# A Nanobody Against a Pseudonocardiaceae Integrase

The starting design was a 114-residue nanobody set against a largely helical surface of an integrase from Pseudonocardiaceae.

Target sequence, possibly a single domain: MTQPQRDRLAEQQAQLLRALLADGPPPPGFDPRRLDVEATALRSKRRRVVAMIQPDVCTDLEDRFVPLFAEYARAHPRTVGSRAREDAAGFVEWLRENGHLPRVKWWRRRATKSR

Starting nanobody: QVQLVESGGGLVQAEGSLRLSCLVSGDTSDALFIGWYRQAPGKQREFVARIFIGGSINYADSVRGRFTISKDNSKKTLYLQMGSLQPEDTAVYYCRLLSVGSYWGQGTQVTVSS

Computed backbone of the complex, before any changes:
């Protein structure tokens, strides 16, 4: 495989990942409807895992959980090797930054570094 | 599409027991939680109990220790075992599933006489 062939393959893979994870356009030769089905399934799995890790957030948001998670996920695509607990924590932080959850009160906040 | 059908309601004496069932049909692969809510005459619908996708369970304080929520995945059925029933438990009980959308059953009446 030549260097130009490797470069084209890498760009196709990146475009496929953007289409699946970040609402990017489908690469040439891929069926947009099939990619949409796969992207929807990946978002649903990601959402279910976050709800499993953070059931209190699911309780607090109820009907707002799905659309808010969709907004968060679109802006924060998963990277290779990222962990689900970090994703769940990122969603909670995003919710607080955007005014959808109350801020943690100072007397309940730890003074040490977050983990 | 998801459909929920409650059953098992009825008239029961105070301190009695009932078991409610909720038959779930349709695709539930996107479900986040399933649970029970109730609405007494003249009151707002209130949470009773729920099971989250990860298996953890929440109860409303007013029913904790008296009610038990459970499910049988092979029968696609959610249960609410209600014990030590009191007249204030009188309500229409609704099954609810939260997924991409929020799905509700039609409700089953529970009446507790003194």
């Amino acid at each position: 495989m030549t260097q130009p062939q490797r470069d084209r393959l890498a760009e196709q893979q990146a475009q496929l990942l953007r289409a699946l994870l970040a609402d990017g356009p489908p690469p040439p030769g891929f069926d947009p409807r099939r990619l949409d089905v796969e992207a929807t399934a990946l978002r649903s799995k990601r959402r279910r895992v976050v709800a499993m890790i953070q059931p209190d957030v699911c309780t607090d948001l109820e009907d707002r959980f799905v659309p808010l998670f969709a907004e968060y996920a679109r802006a924060h695509p998963r990277t290779v090797g990222s962990r689900a607990r970090e994703d769940a924590a990122g969603f909670v932080e995003w919710l607080r930054e955007n005014g959808h959850l109350p801020r943690v009160k100072w007397w309940r906040r730890r003074a040490t570094k977050s983990r | 599409q998801v459909q929920l059908v409650e059953s098992g309601g009825g008239l029961v004496q105070a301190e009695g027991s009932l078991r409610l069932s909720c038959l779930v049909s349709g695709d539930t692969s996107d479900a986040l939680f399933i649970g029970w809510y109730r609405q007494a005459p003249g009151k707002q619908r209130e949470f009773v109990a729920r099971i989250f996708i990860g298996g953890s369970i929440n109860y409303a304080d007013s029913v904790r220790g008296r009610f038990t929520i459970s499910k049988d995945n092979s029968k696609k059925t959610l249960y609410l075992q209600m014990g030590s029933l009191q007249p204030e438990d009188t309500a229409v009980y609704y099954c609810r599933l939260l997924s991409v959308g929020s799905y509700w059953g039609q409700g089953t009446q529970v009446t507790v006489s003194s």

All structures and outcomes were computed rather than measured, each effect coming from a comparison of predicted interfaces. Numbering is sequential along each chain.

In the binder's CDR1, Ser29 and Asp30 engaged target Arg48, while Leu32 and Phe33 supplied nonpolar packing. In CDR2, Phe52 and Ile53 covered a patch including target Ala51, Met52 and Pro55. Binder Arg50 and, in CDR3, Arg96 reached an acidic target loop. Each candidate was made from the best design so far, called the template.

## 1. D30Y/L32T/G54S

Binder Asp30 had bonded to target Ser44 and Arg48, Leu32 had rested against target Arg48 and Phe65, and Gly54 had grazed target Met52. Replacing all three was predicted to weaken binding greatly. No reliable pose emerged, perhaps because a charge and a hydrophobic contact went together.

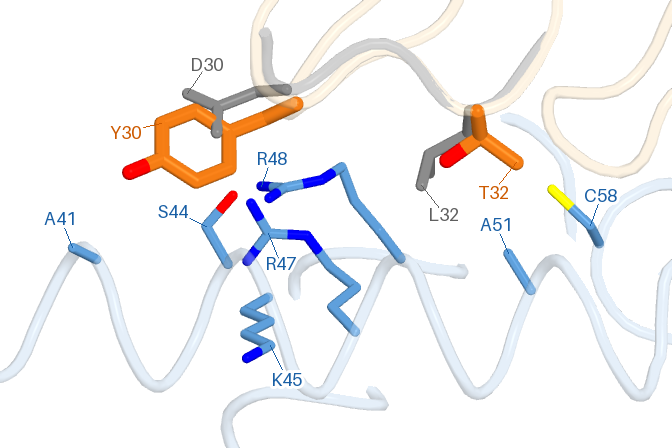
L32T and D30Y overlaid on the template's pose near target Ser44 and Arg48, with old side chains gray, new ones orange and target residues blue. Each close-up shows one of several predicted models, with close polar atoms joined by dashes; only those that persist from model to model count as bonds in the text.

## 2. S29N/R50Q/R96K

Binder Ser29 had made a backbone hydrogen bond with target Arg48, Arg50 had bonded to target Thr59 and Glu62, and Arg96 had paired with target Glu62 and Asp63. After these mutations, the binder was expected to show a large loss in affinity. Its placement was uncertain, possibly reflecting poorer pairing with the acidic loop.

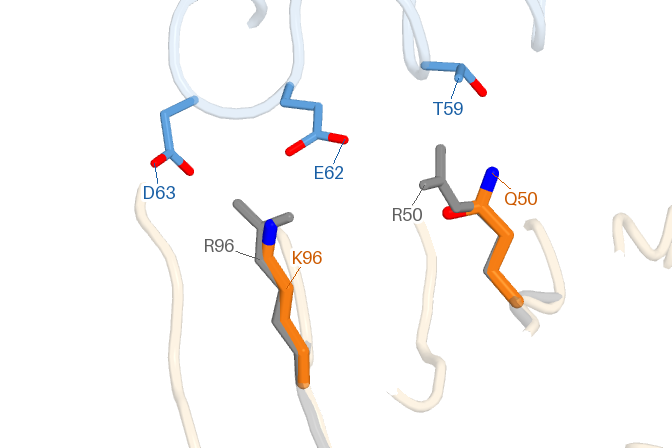
R96K and R50Q overlaid on the template's pose beside target Thr59, Glu62 and Asp63.

## 3. D30S

This mutation removed only the binder carboxylate that met target Ser44 and Arg48. The variant's affinity was estimated to be far lower than the template's. No dependable pose remained, suggesting that a short, neutral hydroxyl could not replace the salt bridge.

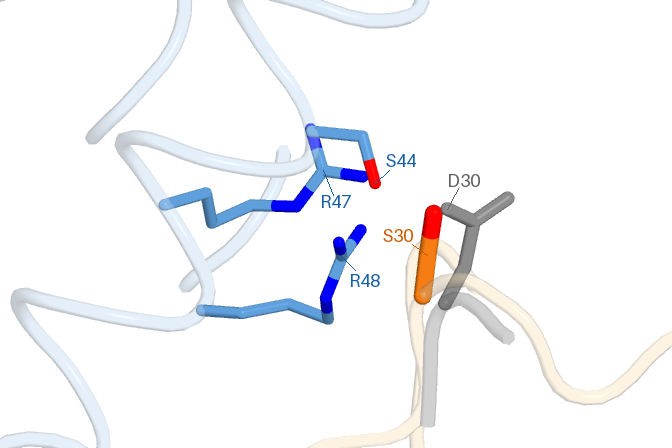
D30S overlaid on the template's pose near target Ser44, Arg47 and Arg48.

## 4. I53V/N58R

Binder Ile53 had packed against target Arg48, Ala51 and Met52, while Asn58 had scarcely reached target Thr59. The pair was predicted to improve binding, and this candidate became the template. Val53 kept the same partners, and Arg58 formed a salt bridge with target Asp56. That bridge plausibly helped, although neither mutation was tested alone.

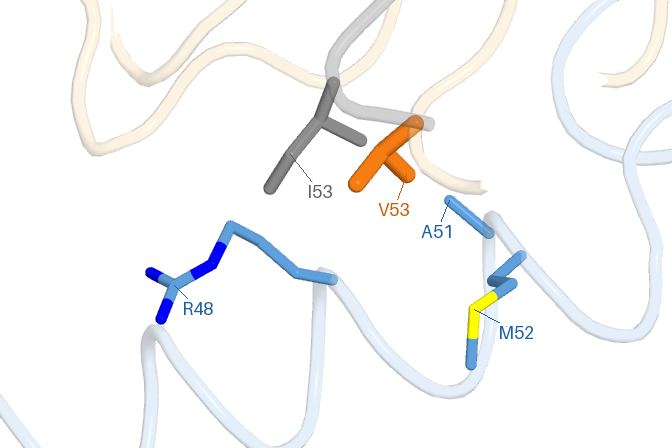
I53V against target Arg48, Ala51 and Met52.

## 5. F52I

The ring of binder Phe52 had lain against target Pro55 and Cys58. After F52I, the binder showed a predicted gain in affinity, and the mutation was kept.

Ile52 packed against target Pro55 and Thr59 in a shifted pose. Binder Leu32 moved from target Arg47 and Arg48 toward Cys58 and Thr59, binder Phe33 also reached Thr59, and Asp30 lost its hydrogen bond to target Ser44. The smaller, beta-branched side chain may have let the loops settle better around the helix.

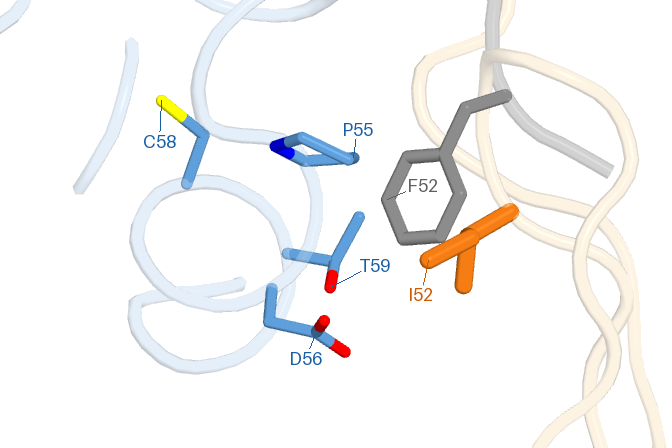
F52I beside target Pro55, Cys58 and Thr59.

## 6. I52L/R96I

Binder Ile52 had covered target Pro55 and Thr59, and Arg96 had bridged target Glu62 and Asp63. This variant's affinity was estimated to be far below the template's. It could not be placed reliably, plausibly because a hydrocarbon at position 96 offered nothing to the carboxylates.

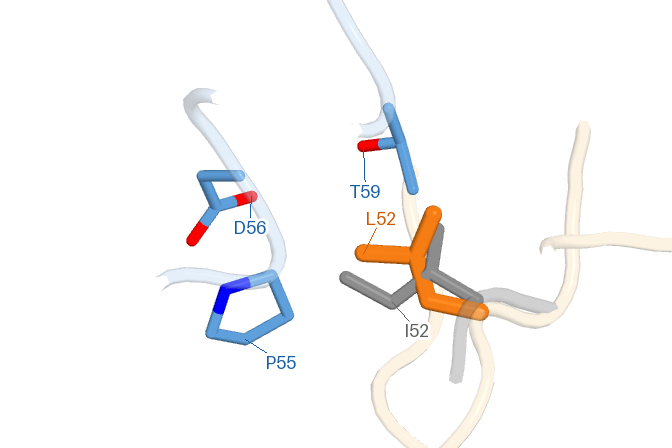
I52L overlaid on the template's pose near target Pro55, Asp56 and Thr59.

## 7. D30S/F33L

Binder Asp30 had paired with target Arg48, and Phe33 had leaned on target Thr59 and Glu62. The mutations were predicted to weaken binding greatly. In a shifted pose, Ser30 only brushed Arg48 and Leu33 retained just Thr59. A new salt bridge from binder Arg50 to target Asp60 apparently could not compensate.

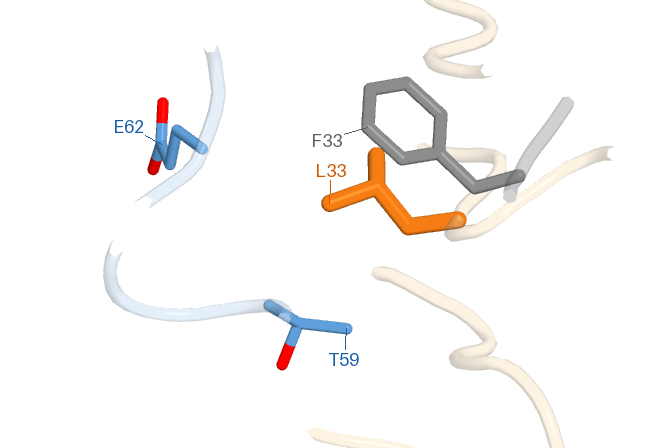
F33L beside target Thr59 and Glu62.

## 8. G54Y/R58Y/S102K

Binder Gly54 and Ser102 had lightly touched target Met52 and Asp63, respectively, while Arg58 had paired with target Asp56. After these mutations, a large loss in affinity was predicted.

Each new side chain found target partners: Tyr54 met Arg48 and Met52, Tyr58 met Pro55, Asp56 and Thr59, and Lys102 met Asp63. However, the pose shifted and binder Asp30 lost its salt bridge, which may have outweighed the additions.

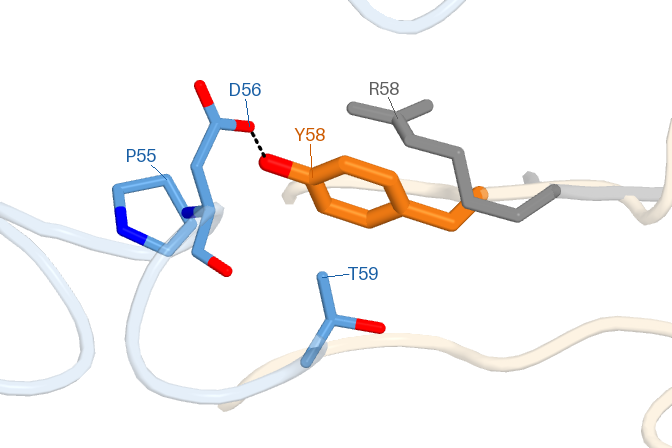
R58Y against target Pro55, Asp56 and Thr59.

## 9. I52P

Proline replaced the binder isoleucine that spanned target Pro55 and Thr59. The variant's estimated affinity was far lower than the template's. Pro52 kept only Thr59, and neighbouring Val53 lost its packing against target Ala51, Met52 and Pro55. Proline probably distorted CDR2, a cost that new salt bridges from binder Arg50 and Arg58 to target Asp60 did not offset.

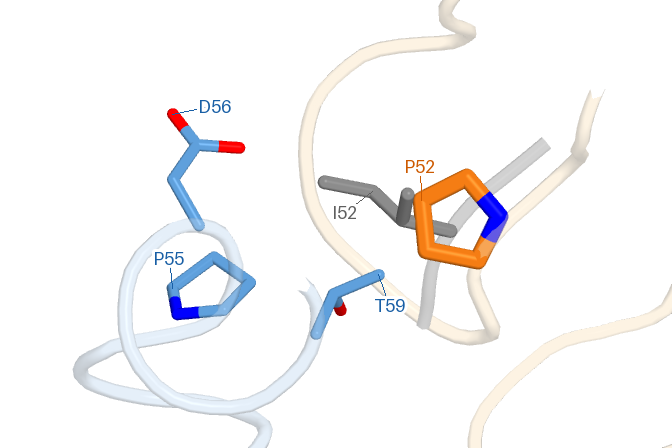
I52P near target Pro55, Asp56 and Thr59.

## 10. L32S/I52S

Binder Leu32 had contacted target Cys58, Thr59 and Phe65, and Ile52 had contacted target Pro55 and Thr59. The two serines were predicted to weaken binding severely. No convincing pose was found, probably because small polar groups could not replace the nonpolar packing.

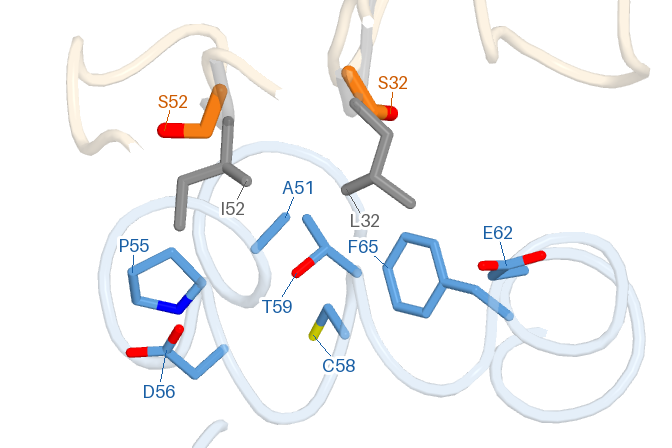
L32S and I52S overlaid on the template's pose near target Pro55, Cys58, Thr59 and Phe65.

## 11. L32A/R50Q/V53M

Binder Leu32 had packed around target Cys58 and Phe65, Arg50 had paired with target Glu62, and Val53 had covered target Ala51, Met52 and Pro55. After their replacement, the binder was expected to lose much of its affinity. Its pose was unresolved, leaving lost packing, lost charge and crowding all possible causes.

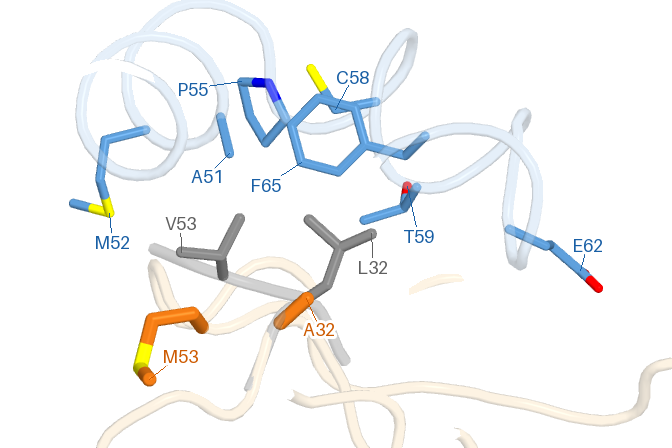
L32A and V53M overlaid on the template's pose near target Ala51, Met52, Cys58 and Phe65.

## 12. I52L/R96K

Binder Ile52 had touched target Pro55 and Thr59, and Arg96 had engaged target Glu62 and Asp63. The variant's affinity was estimated to be lower than the template's.

Lys96 preserved both salt bridges, which may explain why the loss was milder than with isoleucine there in candidate 6. The pose shifted, however, and binder Leu52, Leu32 and Phe33 all lacked the template's packing against target Thr59.

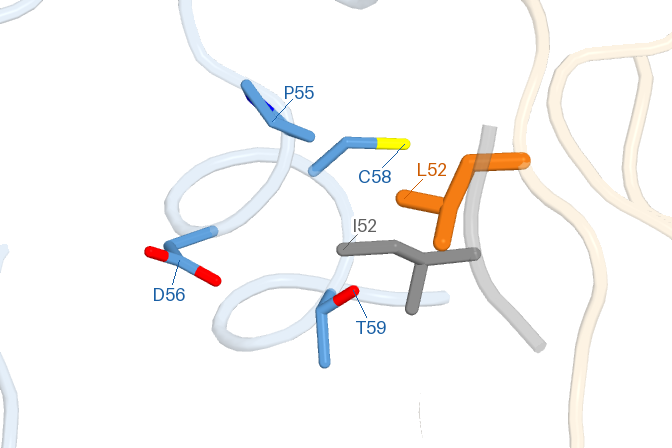
I52L beside target Pro55, Cys58 and Thr59.

## 13. I52L/R58I

Binder Ile52 had rested on target Pro55 and Thr59, and Arg58 had paired with target Asp56. These mutations were predicted to weaken binding greatly. Leu52 kept only Pro55, Ile58 hardly reached Thr59, and binder Leu32 slid toward target Arg48. Losing the salt bridge probably compounded poorer packing.

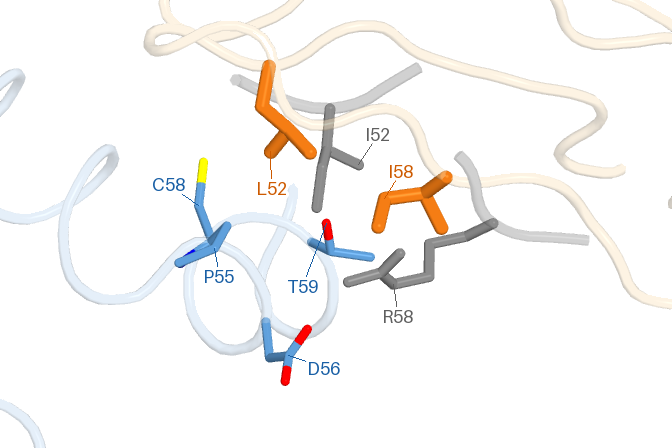
I52L and R58I near target Pro55, Asp56 and Thr59.

## 14. V53L/L98F

Binder Val53 had fitted against target Ala51, Met52 and Pro55, and Leu98 of CDR3 against target Glu62 and Asp63. After both were enlarged, the binder showed a steep loss in predicted affinity. No trustworthy pose resulted, so crowding at either site remained a conjecture.

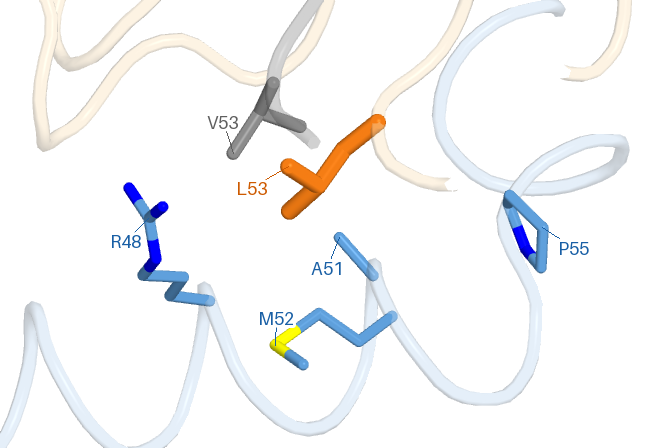
V53L near target Ala51, Met52 and Pro55.

## 15. F33Q/L98F

Binder Phe33 had lain against target Thr59 and Glu62, and Leu98 along the acidic loop. This variant's affinity was estimated to be far below the template's, and its placement was uncertain. Sharing L98F with candidate 14 made that mutation suspect, but losing the Phe33 ring could also have been responsible.

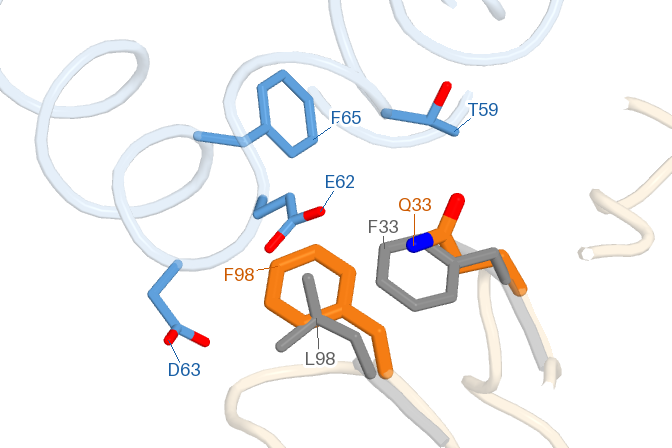
F33Q and L98F overlaid on the template's pose near target Thr59, Glu62 and Asp63.

## 16. T28I/G55D/R58Q

Binder Thr28 in CDR1 and Gly55 in CDR2 had made no persistent contact, whereas Arg58 had paired with target Asp56. The combination was predicted to improve binding and became the template.

Gln58 hydrogen-bonded to target Asp56 and Thr59 and packed against the latter. As the pose shifted, binder Asp30 regained target Ser44, Leu32 returned to target Arg48, and Phe33 traded target Glu62 for Cys58. The amide may have suited both polar partners, although Ile28 and Asp55, still without steady contacts, could have acted through loop shape.

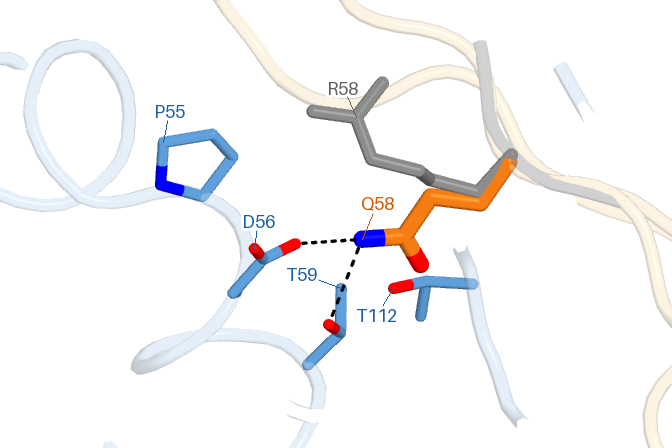
R58Q near target Pro55, Asp56 and Thr59, with the old binder overlaid on the new pose.

## 17. S29N/L32F

Binder Ser29 had made a backbone hydrogen bond with target Arg48, and Leu32 had touched target Arg47, Arg48 and Phe65. After these mutations, a large loss in affinity was expected. Phe32 reached target Ala51, Cys58 and Phe65, but Asn29 made no lasting contact and Asp30 lost both its partners. The larger ring may have pushed CDR1 out of register.

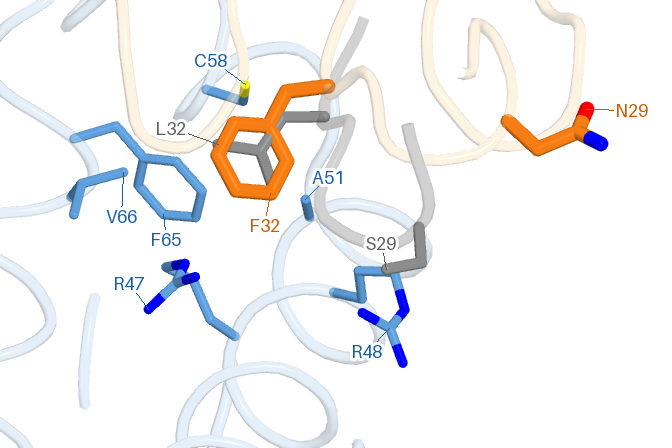
L32F and S29N near target Arg48, Ala51, Cys58 and Phe65.

## 18. R50W/I52K/G54L

Binder Arg50 had engaged target Thr59 and Glu62, Ile52 had covered target Pro55 and Thr59, and Gly54 had skimmed target Met52. The variant's affinity was estimated to be far lower than the template's. It had no well-defined pose, perhaps because it lost a salt bridge, added bulk and put a charge at a packing site.

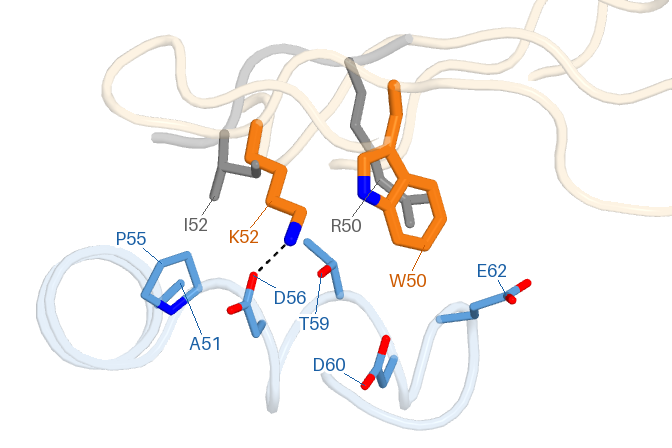
I52K and R50W overlaid near target Pro55, Thr59 and Glu62.

## What the predictions favored

The best design was candidate 16, which carried T28I/F52I/I53V/G55D/N58Q relative to the start. It had a confidently modelled interface and was predicted to bind far better than the starting nanobody.

Final sequence: QVQLVESGGGLVQAEGSLRLSCLVSGDISDALFIGWYRQAPGKQREFVARIIVGDSIQYADSVRGRFTISKDNSKKTLYLQMGSLQPEDTAVYYCRLLSVGSYWGQGTQVTVSS

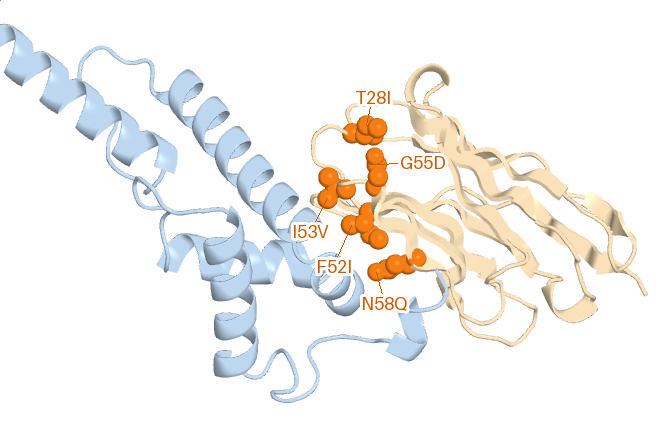
The final complex, with the target pale blue, the binder pale orange and side chains that differ from the start as orange spheres.

The predictions favored a nonpolar centre flanked by complementary charges. Binder Asp30 answered target Arg48, while binder Arg50 and Arg96 faced the loop bearing target Glu62 and Asp63. Between them, binder Leu32, Phe33, Ile52 and Val53 covered the helical surface, with Leu98 beside the acidic loop. At binder position 58, the improved designs carried glutamine or arginine, flexible polar side chains able to reach target Asp56.

Single mutations supported aspartate at binder position 30 and isoleucine at 52, while the other preferences rested on combinations. The predictions disfavored neutralizing the flanking charges, putting proline or polar groups in the nonpolar centre, and adding bulk at binder positions 32, 53, 54 or 98.